Mutating a nanobody against a Halopseudomonas DUF6482 family protein

The surface that the binder covers on this target, a DUF6482 family protein from Halopseudomonas, is a stretch of beta strands and their adjoining loops, with hydrophobic side chains lying among polar and charged ones.

Target sequence: MTLDELHKMASEGQIIELNVLSHEGSIYLVEAVLESRQEILKKEPGDKRPWTFRSFEEARRTLVEIPLETIDLIHHNVYDEIGPAGQSNAPKAPPMRLTYPLHT

Starting nanobody sequence: QVKLQQSGGGLVQPGGSLRLSCAASESTSPLNRMGWYRQAPGNQRELVATIASDGTTYYADSVKGRFTISRDNAKNTVYLQMNNLEPGDTAVYYCNLNLVTRDLEEEDYWGQGTQVTVSS

This is the structural model for those sequences.
């Protein structure tokens, strides 16, 4: 999904959730949840890798034209854990979800 | 590669209950979403419910108040409790897992499907 596609889908009321996913505190991704699928925001059509951002605010500014009221930050920290097979698969702490206005 | 093992389903009378389960074969990235979709013959696949890694849920309007999605992150398993079933709930139910890997690759997995039939 590109930014233009996200704008169109949001304008048509098809976006269930718009989330920023924190990857190890230094990389941020954008997730859009639709009725039929989840999609990750990509910079160009046909890109196989996510559009990455350096901060939550950079991601939010990039999305400023999207006609949605809120965006959620989902913070994950389990990627730092390098355990052998047989350690707990569950995160020690649950992910945190924080809701922000998309427009300021 | 992750595999999704579905269980549950079957034939039930109207007003009955069923519980669907779907287990992922291995621990996945915490950047994931699990869910349930259904498809009746001749129709497009439709969302039933999703659950984010933090436990946030979404339900289609047609199932709100009757269906409950839950997950057990320790077992990599998602559940769908279906109460007060109606003939319109008859479909093949598919488990879905969406995730982003540590290498920033998007992966999308589907279960094989399980038949749910609501008939008197």
């Amino acid at each position: 999904m590109t930014l233009d596609e996200l704008h169109k889908m949001a304008s048509e009321g098809q976006i269930i959730e718009l989330n920023v996913l924190s990857h190890e505190g230094s990389i941020y991704l954008v997730e859009a949840v639709l009725e039929s699928r989840q999609e990750i925001l990509k910079k160009e059509p046909g890109d196989k890798r996510p559009w990455t951002f350096r901060s939550f605010e950079e991601a939010r500014r990039t999305l400023v034209e999207i006609p949605l009221e809120t965006i959620d930050l989902i913070h994950h920290n389990v990627y730092d854990e390098i355990g052998p097979a047989g350690q707990s698969n569950a995160p020690k702490a649950p992910p945190m979800r924080l809701t922000y206005p998309l427009h300021t | 590669q992750v595999k999704l093992q579905q269980s549950g389903g079957g034939l039930v009378q109207p007003g009955g209950s069923l519980r669907l389960s779907c287990a992922a074969s291995e621990s996945t990235s915490p950047l994931n979403r699990m869910g349930w979709y259904r498809q009746a013959p001749g129709n497009q696949r439709e969302l039933v419910a999703t659950i984010a890694s933090d436990g946030t849920t979404y339900y289609a309007d047609s199932v709100k108040g009757r269906f409950t999605i839950s997950r057990d992150n320790a077992k990599n398993t998602v559940y769908l409790q279906m109460n007060n079933l109606e003939p319109g709930d008859t479909a093949v139910y598919y488990c879905n897992l969406n995730l982003v890997t540590r290498d920033l690759e998007e992966e999308d997995y589907w279960g094989q499907g399980t038949q749910v039939t609501v008939s008197s």

Every complex described here is a computed model, and every binding outcome is a prediction rather than a measurement. Residues are numbered sequentially along each chain, not by an antibody scheme. Mutations are always in the binder, and each trial is built on and compared with the parent sequence, meaning the best design so far.

Trial 1. What does reversing a CDR1 charge with Arg33Glu do?

Result: The variant is inferior by the score. Neither it nor the starting nanobody can be placed reliably on the target, so no contact explains the difference.

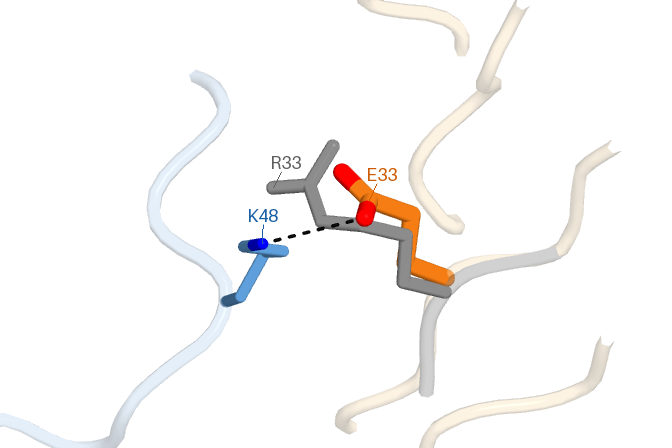
Binder mutation Arg33Glu is shown with target Lys48, with the old side chain in gray, the new one in orange and the target residue in blue. These views use one predicted model apiece and draw its polar contacts as dashes; the text goes by what most predictions agree on, which may be fewer bonds.

Trial 2. How does Ser27Leu/Leu31Gly, which adds one leucine to CDR1 and removes another, fare?

Result: The pair is expected to hurt. Glycine gives up a hydrophobic side chain and loosens the backbone, but the binding geometry is uncertain before and after, leaving the cause open.

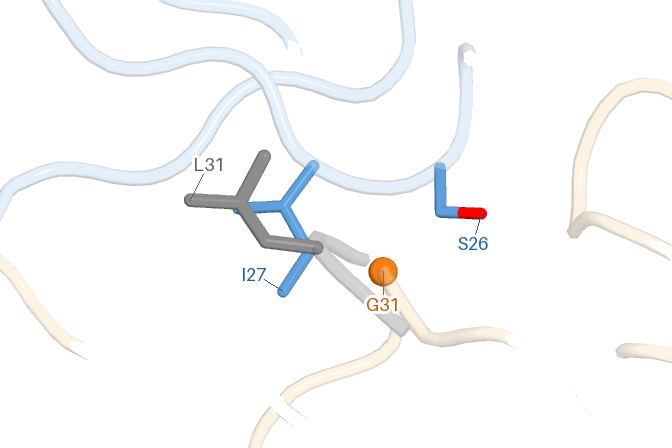
Binder mutation Leu31Gly is shown with target Ser26 and Ile27.

Trial 3. What follows from Pro30Ile/Leu104Phe, which puts larger hydrophobic side chains in CDR1 and CDR3?

Result: By the score, this design is inferior. It has no dependable placement on the target, and the effects of the two mutations cannot be separated.

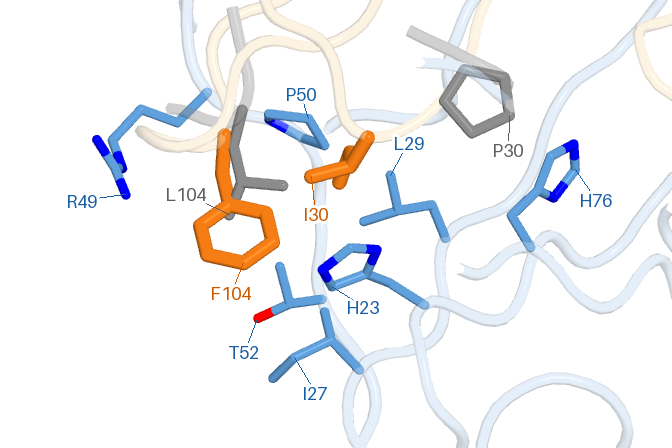
Binder mutations Pro30Ile/Leu104Phe appear with target His23, Ile27, Leu29, Arg49 and Pro50.

Trial 4. Does Arg33Gly/Glu106Leu, removing a charge from both CDR1 and CDR3, help or hurt?

Result: It is expected to hurt. The models again leave the interface unresolved, so neither mutation can be singled out.

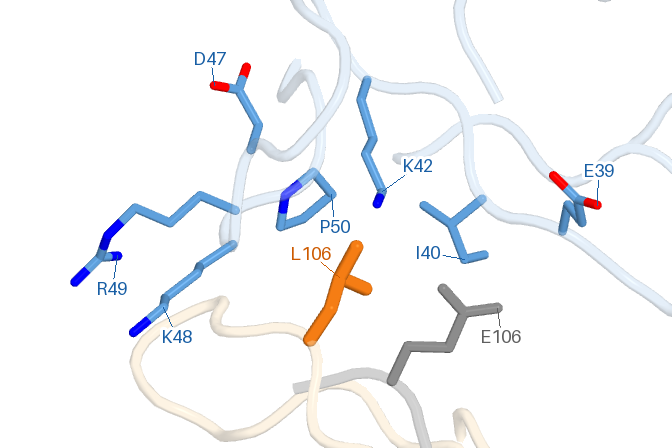
Binder mutation Glu106Leu is drawn with target Ile40, Lys42, Lys48, Arg49 and Pro50.

Trial 5. How does Leu31Ile/Asp54Asn, reshaping a CDR1 side chain and neutralizing a CDR2 acid, compare?

Result: It is inferior to the parent sequence by the score. Both mutations roughly preserve size, and there are no trustworthy contacts to account for the decline.

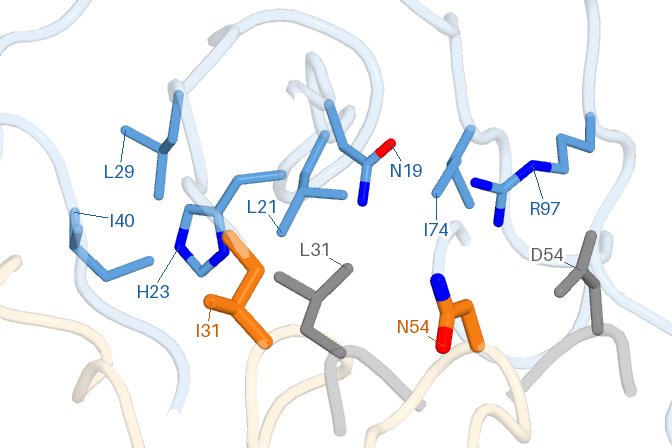
Binder mutations Leu31Ile/Asp54Asn appear with target Leu21, His23, Leu29, Ile74 and Arg97.

Trial 6. What about Leu31Val/Leu104Tyr, with a smaller side chain in CDR1 and an aromatic one in CDR3?

Result: These mutations are expected to hurt. Where the nanobody sits is still unclear, and the starting design remains the parent sequence.

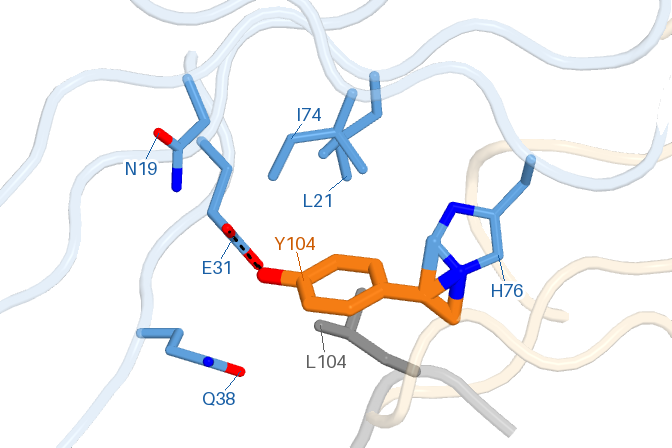
Binder mutation Leu104Tyr is shown with target Asn19, Leu21, Glu31, Gln38, Ile74 and His76.

Trial 7. What happens with Tyr58Arg/Glu105Tyr, which adds a positive charge to CDR2 and removes a negative one from CDR3?

Result: The variant is far superior by the score, and both mutations are carried forward. The nanobody, previously hard to place, now takes a well-defined position. Its Arg58 lies against target Ile16 and hydrogen bonds to the backbone of target Glu35, while its Tyr105 rests on target Arg49 and hydrogen bonds to it. Arginine plausibly suits its site because a long nonpolar stem ends in hydrogen bond donors that can reach a loop backbone. This trial alone cannot divide the credit.

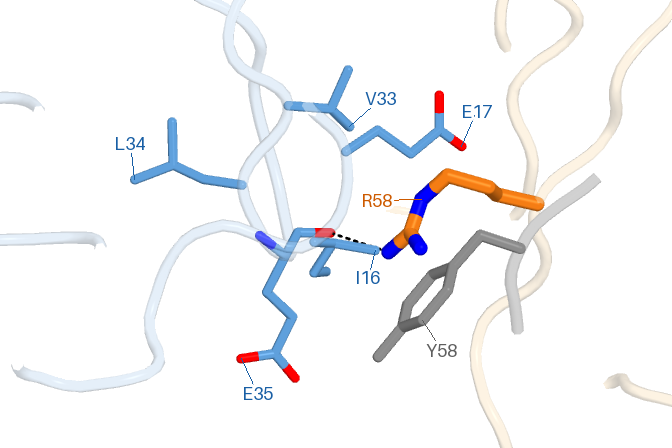
Binder mutation Tyr58Arg is drawn with target Ile16, Glu17, Val33, Leu34 and Glu35.

Trial 8. How does Arg33Lys/Glu106Asn, in CDR1 and CDR3, affect the design?

Result: It is expected to hurt greatly. In the parent sequence, binder Arg33 forms a salt bridge with target Glu31 and leans on target Gln38, while binder Glu106 touches target Ile40 and pairs with target Lys42. The variant loses its clear placement. Lysine has less reach than arginine and asparagine has no charge, so either change could contribute.

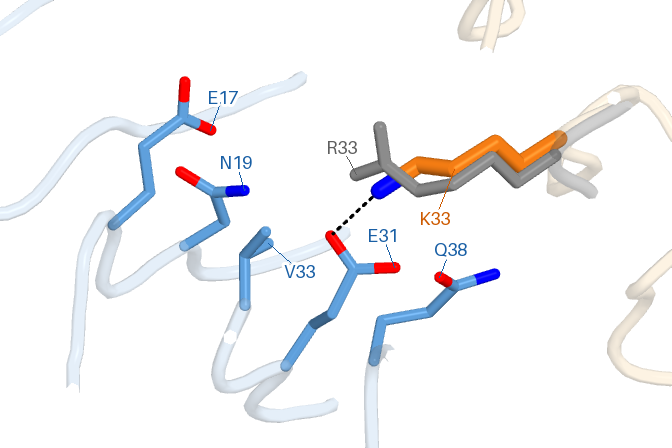
Binder mutation Arg33Lys appears with target Glu17, Asn19, Glu31, Val33 and Gln38.

Trial 9. What does Asp54Thr do on its own in CDR2?

Result: This design is far inferior by the score. Binder Asp54 sits against target Pro95 and Arg97 and makes a salt bridge with the arginine, whereas the threonine variant yields no reliable complex. A neutral, branched side chain cannot replace that charge pair, which suggests that the salt bridge helps anchor CDR2.

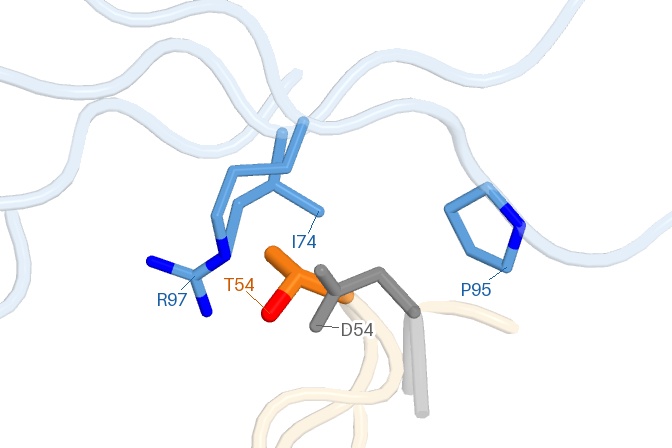
Binder mutation Asp54Thr is shown with target Ile74, Pro95 and Arg97.

Trial 10. What is the effect of placing threonines in CDR2 and CDR3 with Ser53Thr/Asp103Thr?

Result: The pair is expected to hurt badly. Binder Ser53 only grazes target Ile74, His76 and Pro95, and binder Asp103 has a backbone hydrogen bond with target Arg49. After mutation the binding position is uncertain. An added methyl may crowd position 53, or losing the acid may disturb CDR3 beside a basic target loop, but neither idea is tested alone.

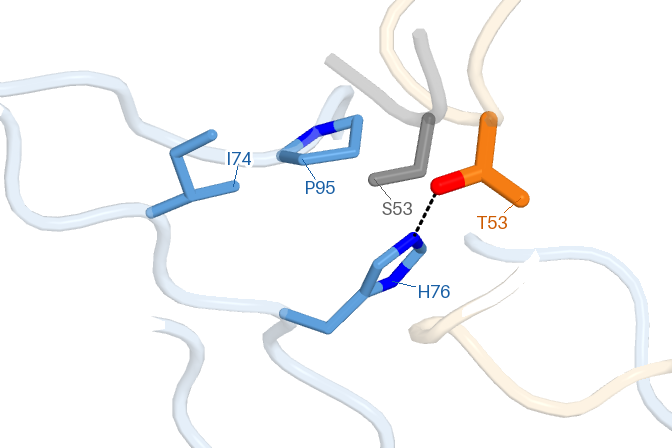
Binder mutation Ser53Thr is drawn with target Ile74, His76 and Pro95.

Trial 11. How does Leu31Arg/Thr56Tyr, enlarging side chains in CDR1 and CDR2, turn out?

Result: By the score it is far inferior. Binder Leu31 nestles against target Leu21 and His23, and binder Thr56 contacts target Arg97 and hydrogen bonds to it. The variant has no settled position. A charge on a partly hydrophobic patch and a bulky ring in place of a small polar group are both plausible causes.

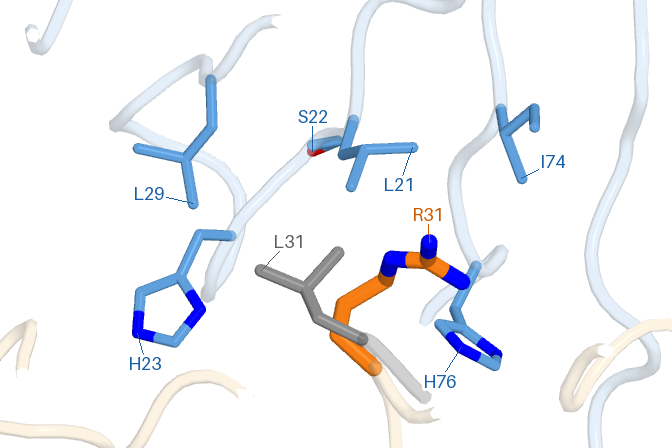
Binder mutation Leu31Arg appears with target Leu21, Ser22, His23 and Leu29.

Trial 12. What comes of Thr28Ile/Tyr105Glu, which alters CDR1 and restores an original CDR3 glutamate?

Result: The score is essentially unchanged, and the parent sequence stays. Binder position 28 has no consistent target contact with either side chain. Binder Glu105 replaces the tyrosine's packing and hydrogen bond to target Arg49 with a salt bridge, apparently an even exchange. Elsewhere, binder Leu31 gains contact with target His76, and binder Tyr37 loses a hydrogen bond to the backbone of target Ser36. Since the tyrosine at 105 seems dispensable, binder Arg58 probably supplies most of the gain in trial 7.

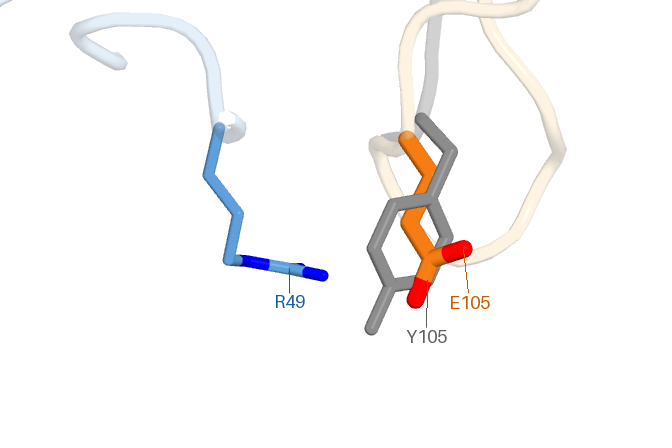
Binder mutation Tyr105Glu is shown with target Arg49.

Trial 13. How does Thr28Ile/Asn98His, pairing the same CDR1 mutation with a histidine in CDR3, compare?

Result: It is superior by the score and becomes the parent sequence. Binder Ile28 still makes no lasting contact. Binder Asn98 brushes target Gln38, and the larger histidine lightly reaches target Ile40 as well. Binder Leu31 also gains contact with target His76, and binder Arg102 gains a backbone hydrogen bond with target His23. The histidine may subtly reseat the loops, although neither mutation is tried alone.

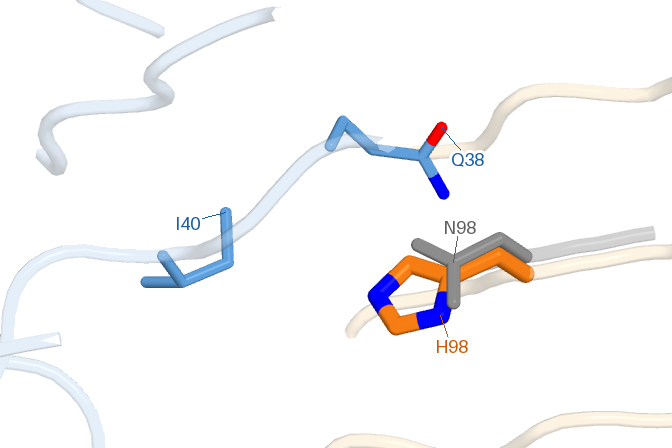
Binder mutation Asn98His is drawn with target Gln38 and Ile40.

Trial 14. What does Arg58Trp/Glu106Gly, replacing charged residues in CDR2 and CDR3, do?

Result: It is expected to hurt severely. Binder Arg58 lies along target Ile16 and Val33 and hydrogen bonds to the backbone of target Leu34 and Glu35, while binder Glu106 meets target Ile40 and Lys42. The variant cannot be positioned with confidence. Tryptophan is unlikely to reproduce arginine's hydrogen bonds, and glycine offers no side chain, so both may share the blame.

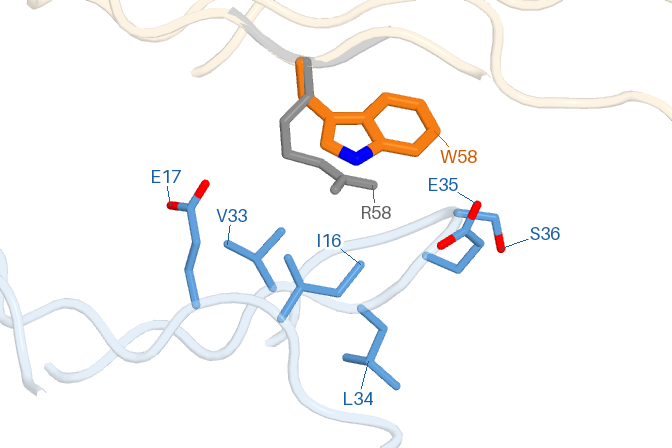
Binder mutation Arg58Trp appears with target Ile16, Val33, Leu34 and Glu35.

Trial 15. What happens when Glu106Leu is made alone in CDR3?

Result: The mutation is expected to help, and it is kept. Glutamate touches target Ile40 and forms a salt bridge with target Lys42. Leucine gives up that bridge but fits among target Ile40, Lys42, Lys48, Arg49 and Pro50, with a hydrogen bond between its backbone and that of target Lys48. Lysine and arginine have long nonpolar stems, which may explain why this basic site favors a hydrophobic partner.

Other contacts shift too. Binder Leu31, His98 and Leu104 gain packing with target Ser22, Gln38 and Ile27, respectively. Binder Asp54 and Leu104 lose packing with target Arg97 and Leu29, respectively, and binder Tyr37 loses its hydrogen bond to the target Ser36 backbone. Trial 4 includes the same leucine, but alongside Arg33Gly and in a different parent sequence, so an unfavorable pair need not condemn each member.

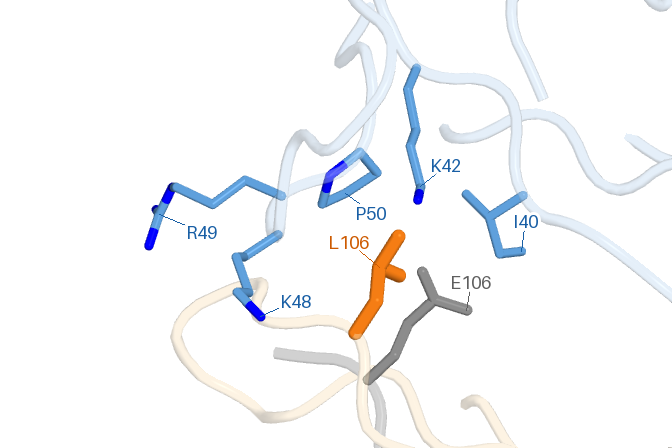
Binder mutation Glu106Leu is shown with target Ile40, Lys42, Lys48, Arg49 and Pro50.

Trial 16. How does Arg33Lys fare by itself in CDR1?

Result: The variant is far inferior by the score. Lysine keeps both the salt bridge with target Glu31 and the packing against target Gln38, and it even avoids arginine's close approach to the like-charged target Arg97. These contacts do not explain the large drop. Arginine's flat, broad tip may fit in a way that charge alone does not capture.

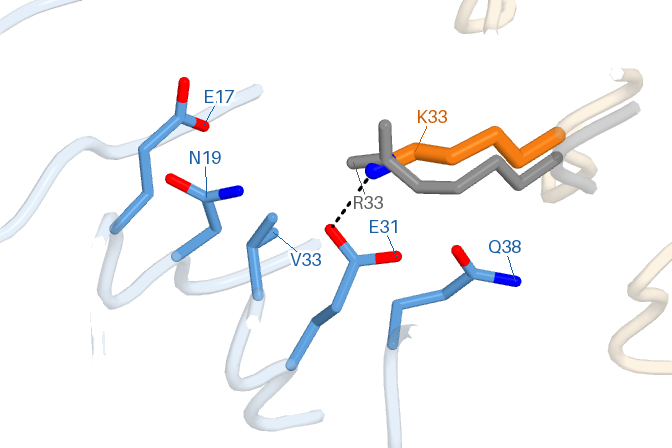
Binder mutation Arg33Lys is drawn with target Glu17, Asn19, Glu31, Val33 and Gln38.

Trial 17. What follows from Asp54Glu/Arg102Glu, lengthening a CDR2 acid and reversing a CDR3 charge?

Result: Together they are expected to hurt, and the parent sequence is retained. Like aspartate, binder Glu54 contacts target Ile74 and Pro95 and pairs with target Arg97. Binder Glu102, however, loses the backbone hydrogen bond with target His23 and finds no stable replacement. Binder Leu31 also loses contact with target Ser22, as does binder Val100 with target Ile40. The pattern points toward position 102, though the longer acid at 54 could also shift the fit.

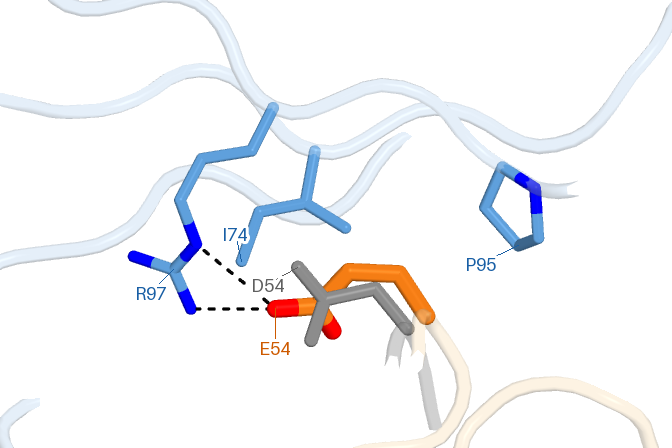
Binder mutation Asp54Glu appears with target Ile74, Pro95 and Arg97.

The best design overall comes from trial 15 and carries Thr28Ile/Tyr58Arg/Asn98His/Glu105Tyr/Glu106Leu. It is far superior to the starting nanobody by the score, and its interface is modeled with confidence.

Final nanobody sequence: QVKLQQSGGGLVQPGGSLRLSCAASESISPLNRMGWYRQAPGNQRELVATIASDGTTRYADSVKGRFTISRDNAKNTVYLQMNNLEPGDTAVYYCNLHLVTRDLYLEDYWGQGTQVTVSS

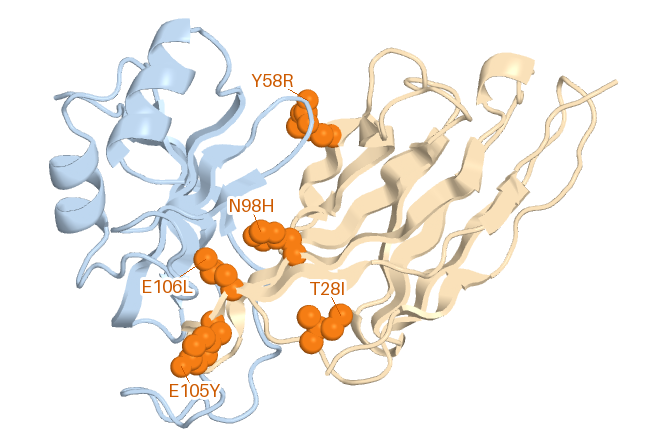
The whole final complex is shown with the target in pale blue, the binder in pale orange and the side chains that differ from the start as orange spheres.

Against this target, the predictions favor specific charged anchors in CDR1 and CDR2: arginine at binder position 58 for the backbone of target Leu34 and Glu35, arginine at 33 for target Glu31, and aspartate at 54 for target Arg97. Beside that acid, the binder's small polar Ser53 and Thr56 hydrogen bond to target His76 and Arg97, respectively.

They also favor hydrophobic cover, with binder Leu31, Val100 and Leu104 over the strand surface formed by target Leu21, His23, Ile27, Leu29 and Ile40. Leucine is preferred to glutamate at binder position 106, despite the basic target residues around it. Binder position 105 appears to accept either tyrosine or glutamate opposite target Arg49, while binder His98 rests on target Gln38 and binder Arg102 and Asp103 add backbone hydrogen bonds.

The clearest changes to avoid in the binder, according to the predictions, are lysine at 33 and threonine at 54, each of which is expected to hurt greatly on its own. Paired mutations give less certain warnings against tryptophan at 58, arginine at 31, tyrosine at 56, threonine at 53 or 103, glutamate at 102 and glycine at 106.